Designing a minibinder against a bacterial DUF1844 domain-containing protein

The starting design is an 81-residue helical minibinder aimed at a bacterial DUF1844 domain-containing protein. All structures and binding changes described here are computed predictions, not experimental observations.

Target sequence: MAADNTAKTIAASRELQKRVGTGEIDEKVVKKAQTVMDTNTVDFGPLARPYLTALTTAVAEARKVPGVMDKQTVETLSVPIMNLKANAATFNYSLISGLTGVVLTFIESHEKPGRKTLQVVELLNKTIMLLVARKMTGDGGEIGNALQKAFKDVCRWCIEKEA

Starting binder: MEDEDEEIEEYIEILEKLAERAEKLIKKVKKKHGGDPEDFLFSIKEMMEKLLEKQRNKPKNLEEAIVILIIFVYMLEIFLD

Backbone model:
Amino acid sequence: MAADNTAKTIAASRELQKRVGTGEIDEKVVKKAQTVMDTNTVDFGPLARPYLTALTTAVAEARKVPGVMDKQTVETLSVPIMNLKANAATFNYSLISGLTGVVLTFIESHEKPGRKTLQVVELLNKTIMLLVARKMTGDGGEIGNALQKAFKDVCRWCIEKEA
Amino acid sequence: MEDEDEEIEEYIEILEKLAERAEKLIKKVKKKHGGDPEDFLFSIKEMMEKLLEKQRNKPKNLEEAIVILIIFVYMLEIFLD
């Protein structure tokens, strides 16, 4: 059974996250620890699930109110995405970290986030669920770069339509 | 092995069906929005063609290709809502 190894790996991951939160000097240590985490079969899925659930709930709640989302509603979306980004980087899900970064930049720069912004956030949530379910770690190479470009293009289109 | 060949053929069939769905969605998006967002649609089509070509040469990555096409289908559906 992998349950005992998973618990041990989760504990090590939490200790690493504390070190990341203490400053930039620890970035080289974080990078080396991420490499070790990859070889220890650490599973990102259980760590991601609460944030994916929170994001699913936030999308459903935001969909109830028509029009441009207020700042509080946007925060209910952006906070889980920020946590997914931070945890994905720690566990060698570089593609997820990149995609969450693209969407966060889009949300931050968007002055009138409406229904299409919500659809992009829902797309991100579904994308992360699929990548985690298939354990697609790393940056995805050429295909991963194309996926990030596609997300950038969709985000750009949404800003244009919601301007 | 026969089991491995059958699994590969099933994944290729799924991949081809997803590509057909994506092509139909591209046509619908073009019809609904005209030239907007033509650059995005062209980029998706080109990447899809590269993805299918890569799998014919390296079938080991069939599951990853399927995941990527599903994501492309989701992206295309955003434009139809």

The binder's third helix lays V67, I68, I70, I71, F72, M75, I78 and F79 across a largely nonpolar target surface that includes L123, L130, M136, I143, L147, F151 and V154. From the second helix, binder F40, M47 and L51 meet target A150, A146 and I143, respectively. Each trial mutates the binder and is compared with the baseline, the best design so far.

Trial 1. If L51V and I71M were made, would binding to the target suffer? Result: Yes, predicted binding would suffer. The shorter V51 no longer reaches target I143, while M71 keeps target T127 and L130 but loses L147. Either loss of nonpolar packing could be responsible, and both mutations are dropped.

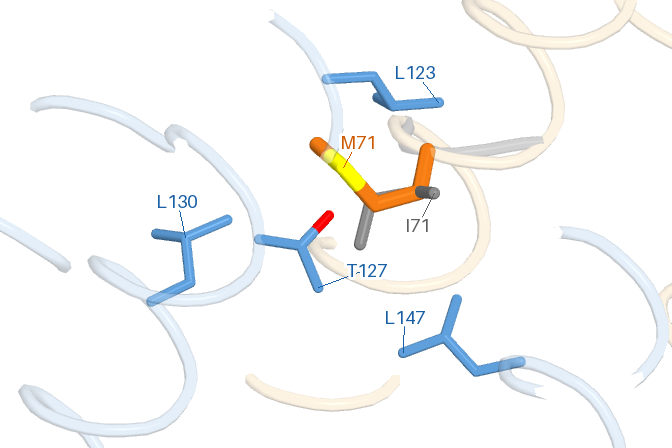
I71M near target L123, T127, L130 and L147, with the old side chain gray, the new one orange and target residues blue. Throughout, dashed lines are the polar contacts of just the one model drawn; only those that persist from model to model count as bonds in the text.

Trial 2. Is the Y74V variant a poorer binder than the baseline? Result: Yes, it is predicted to be poorer. Binder position 74 meets target K126 either way, though the binder shifts. A small valine probably covers less of lysine's long carbon chain than an aromatic ring does. Y74 stays.

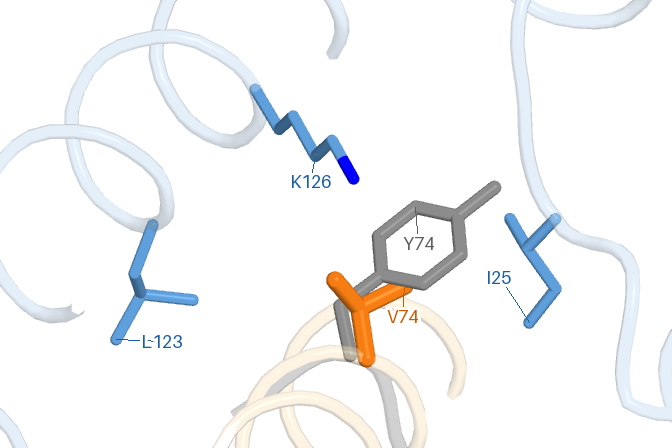
Y74V beside target I25, L123 and K126.

Trial 3. Any binding penalty from K54R, I71L and F79A? Result: Yes, a large predicted penalty. R54 gains a salt bridge to target E142, and L71 keeps isoleucine's partners. A79 still touches target W157 but loses V154, and binder D36 loses its salt bridge to target K161. Removing the phenyl ring is a plausible cause, though it is not tested alone. The set is discarded.

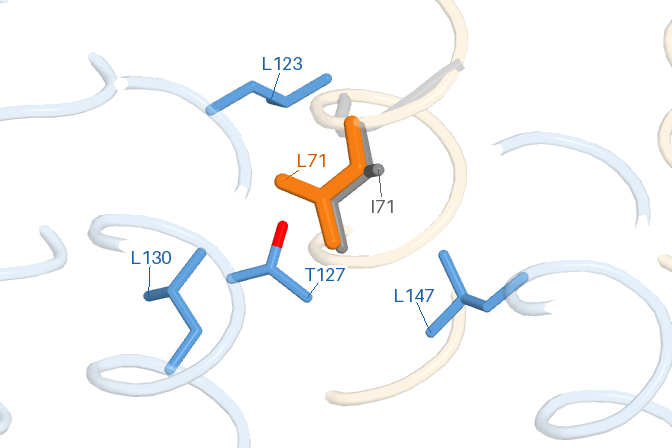
I71L among target L123, T127, L130 and L147.

Trial 4. Do H33R, Y74L and M75Q make the binder stick better? Result: No, predicted binding is far worse. The variant cannot be placed reliably, so its contacts are unknown. In the baseline, H33 grazes target W157, Y74 rests on K126, and M75 nestles against L123, A150 and F151. A polar glutamine may suit that greasy patch poorly, but the other mutations could contribute. None is kept.

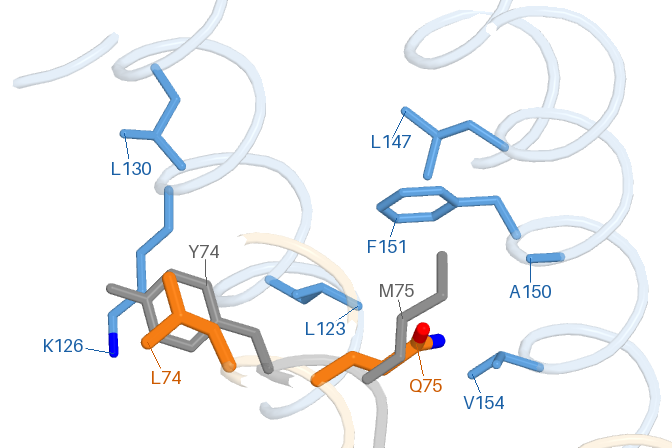
M75Q and Y74L, with target L123, K126, L130, L147, A150, F151 and V154.

Trial 5. If I44T were made, would binding suffer? Result: No, predicted binding would actually improve. Neither residue at this second-helix position touches the target consistently, so the effect is presumably indirect. The binder resettles: its E63 forms a salt bridge with target R134 and its F72 reaches A150, while M47 and L51 lose their contacts. I44T enters the baseline.

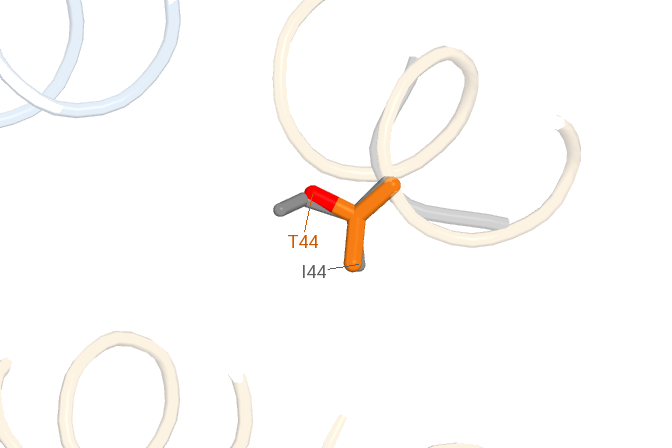
I44T, with no target residue close enough to draw.

Trial 6. Is the variant with K24P and E64W a poorer binder than the baseline? Result: Yes, poorer in the prediction. W64 spreads over target L95, L131, M136 and G140 but gives up the salt bridge that E64 makes with R134 in this baseline. P24 makes no lasting target contact, yet proline may disrupt the first helix and mask any benefit from tryptophan. Both are dropped.

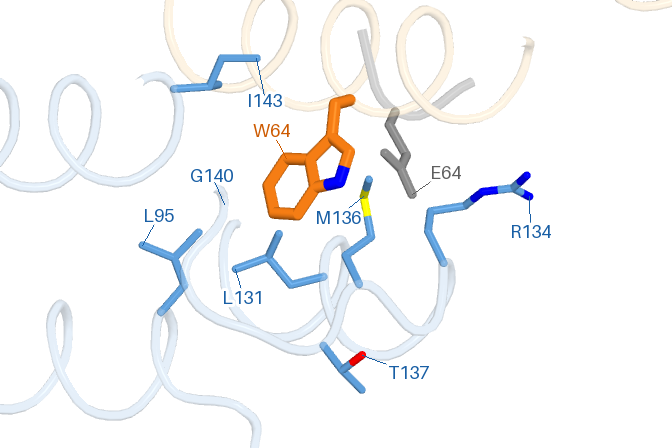
E64W with target L95, L131, R134, M136, T137, G140 and I143.

Trial 7. Any binding penalty from R21K, E64I and D81F? Result: Yes, a predicted penalty. Position 21 stays off the interface. I64 keeps target M136 but cannot pair with R134. At the binder's tip, F81 only brushes target K116 and Q119, whereas aspartate hydrogen-bonds to Q119. The lost polar interactions may explain the cost, and the baseline stands.

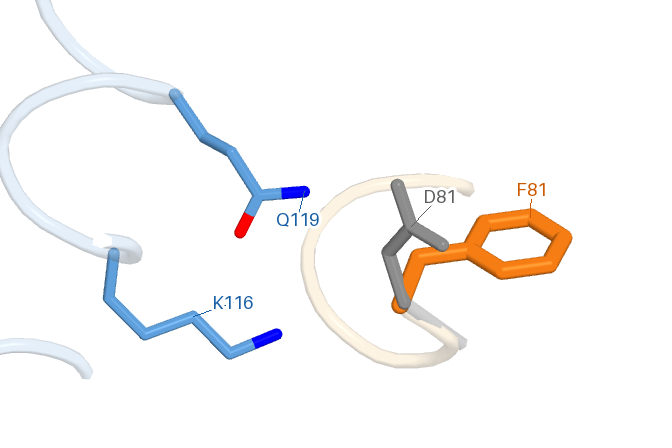
D81F near target K116 and Q119.

Trial 8. Do Y11F and I68G make the binder stick better? Result: No, computed binding is far worse. F11 gains a contact with target L16, but G68 has no side chain to replace isoleucine's packing against target I143. Glycine also destabilizes helices, making it the likelier culprit. Neither is retained.

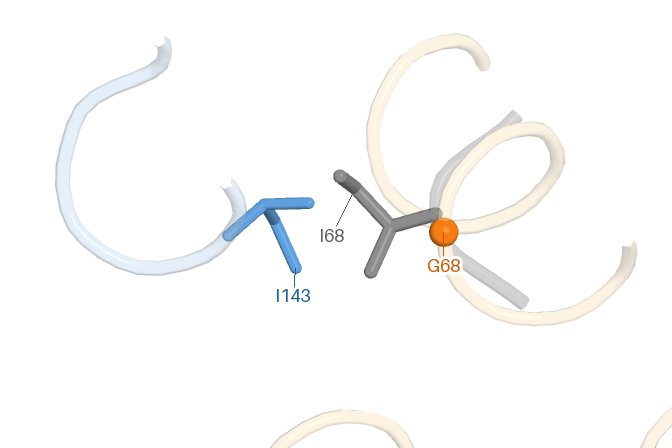
I68G beside target I143.

Trial 9. If D36E and K60R were made, would binding suffer? Result: No, it is expected to improve. In the binder's loops, E36 gives up aspartate's salt bridge to target K161, while R60 makes new hydrogen bonds to the backbone of target R134 and K135, despite the nearby positive charge. Binder M47 and L51 also settle onto target I143. The credit cannot be divided, and both mutations join the baseline.

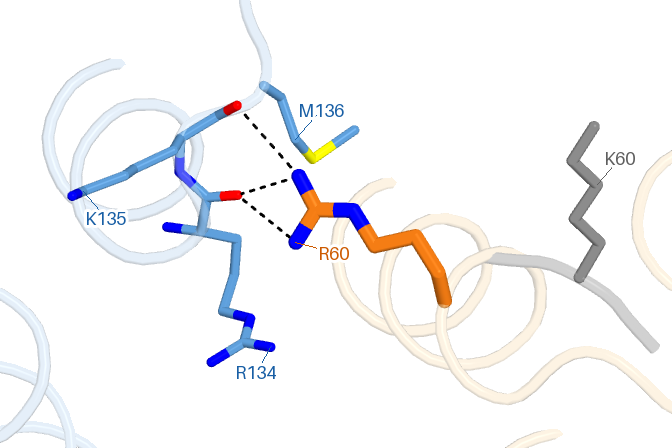
K60R near target R134, K135 and M136.

Trial 10. Is the D3E variant a poorer binder than the baseline? Result: No, it is modelled as about equivalent. The mutation preserves the charge at a first-helix position with no lasting target contact before or after. D3 stays.

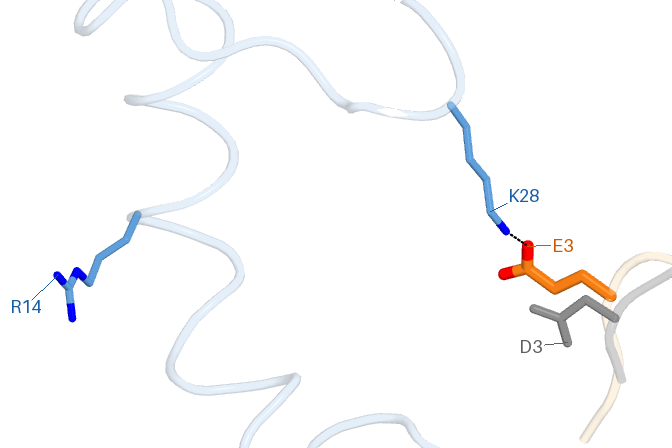
D3E with target R14 and K28.

Trial 11. Any binding penalty from F72Y? Result: None predicted, and no bonus either. Y72 keeps target L147 but loses A150, and binder L51 slips off target I143. The added hydroxyl seems tolerable but finds no hydrogen-bond partner on the target. The baseline is unchanged.

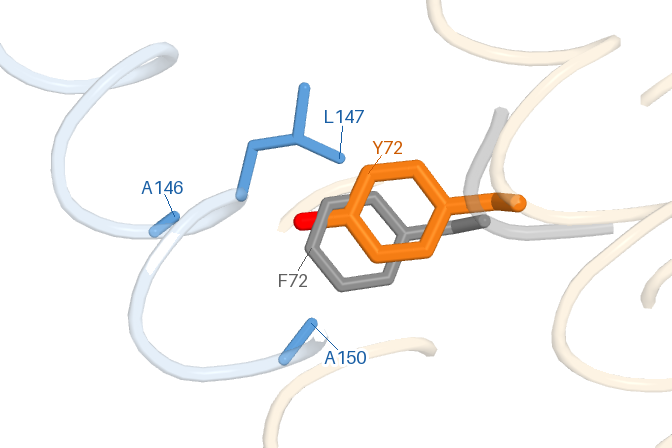
F72Y beside target A146, L147 and A150.

Trial 12. Does R60E make the binder stick better? Result: No, predicted binding stays roughly where it was. E60 loses the hydrogen bonds to the backbone of target R134 and K135, but also removes a positive charge from beside R134. These effects may cancel, or the bonds may matter little. R60 remains.

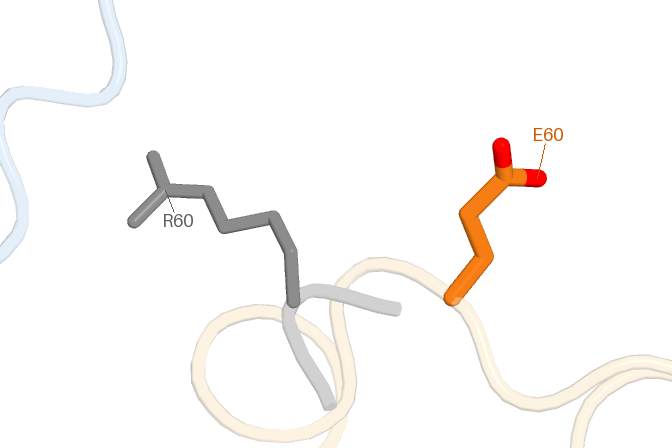
R60E, with no target residue within drawing range.

Trial 13. If E7I, E64I and I71V were made, would binding suffer? Result: Yes, modelled binding would suffer. I7 loses a faint touch on target S13 and R14. I64 meets target M136, as glutamate does, while the smaller V71 holds T127 and L147 but loses L130. Thinner packing at 71 is a possible cause, though the mutations are not separated. All are dropped.

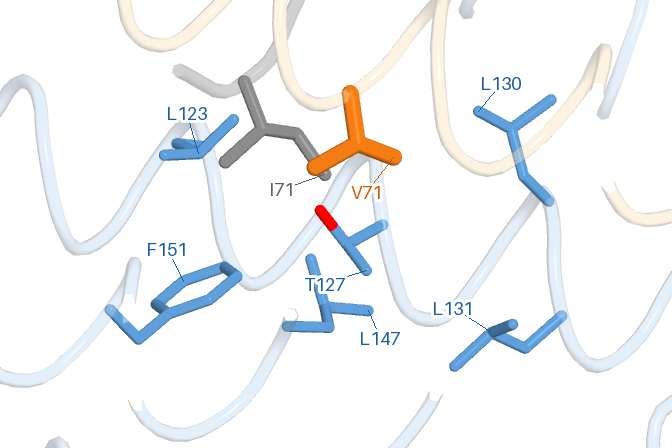
I71V among target L123, T127, L130, L131, L147 and F151.

Trial 14. Is the E64K variant a poorer binder than the baseline? Result: No, the two are predicted to be about equivalent. Both side chains lie against target M136. In this baseline E64 has no salt bridge to lose, which may explain why reversing its charge matters little. E64 stays.

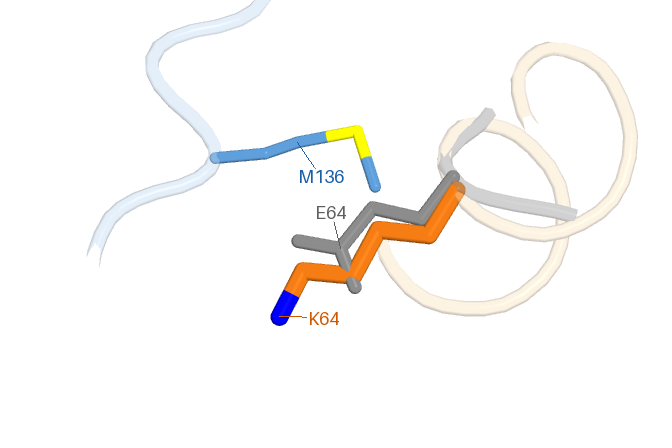
E64K beside target M136.

Trial 15. Any binding penalty from D39E, M47Q and F72Y? Result: None; the prediction is a bonus. Position 39 stays clear of the target, Q47 keeps target A146 but leaves I143, and Y72 again keeps only L147. As the binder shifts, its I78 gains packing on target V154 and a backbone hydrogen bond to K116. F72Y alone makes little difference, so the gain probably involves the other mutations or the combination. All three are kept.

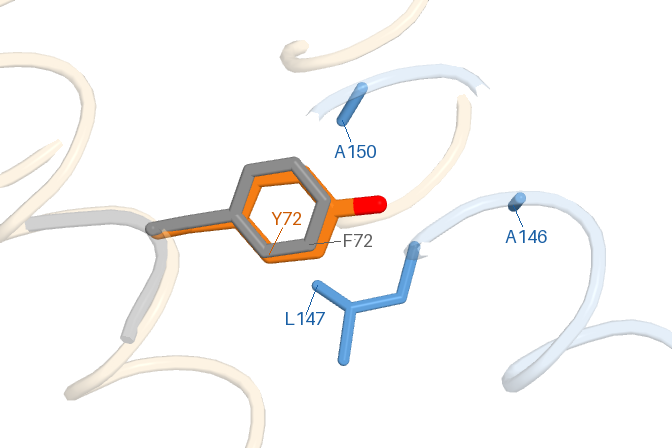
F72Y with target A146, L147 and A150.

The best design overall carries D36E, D39E, I44T, M47Q, K60R and F72Y. It is predicted to bind far better than the start, with a confidently modelled interface.

Final binder: MEDEDEEIEEYIEILEKLAERAEKLIKKVKKKHGGEPEEFLFSTKEQMEKLLEKQRNKPRNLEEAIVILIIYVYMLEIFLD

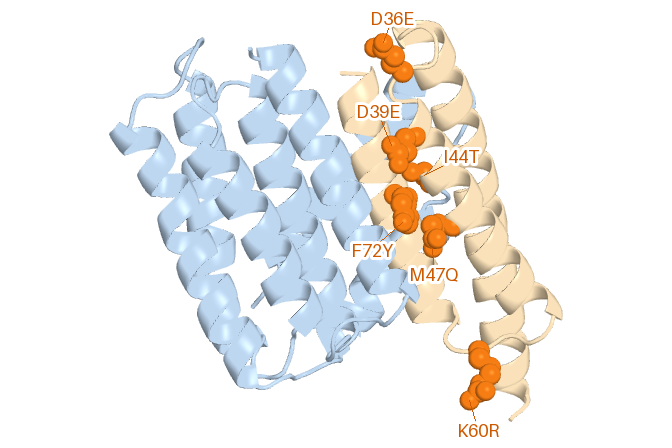
The final complex, with the target pale blue, the binder pale orange and side chains that differ from the start as orange spheres.

What does this target want from a binder? The predictions favor a helix with substantial nonpolar side chains: I68 against target M136 and I143, I71 against T127 and L147, M75 against L123, A150 and F151, and I78 against L123 and V154. They favor rings at binder 74 over target K126 and at 79 against V154 and W157, with either phenylalanine or tyrosine at 72. Binder F40, V67 and I70 extend this surface but are untested.

At the rim, the best design pairs acids with target bases: E10 with K32, E63 with R134 and D81 with R115. Binder positions 60 and 64 tolerate either charge, and the favored design has polar residues at 44 and 47. The predictions discourage shrinking Y74 and, less certainly because the mutations come in groups, shrinking 68 or 79, replacing I71, making 75 polar, making 64 or 81 hydrophobic, or putting proline or glycine inside a helix.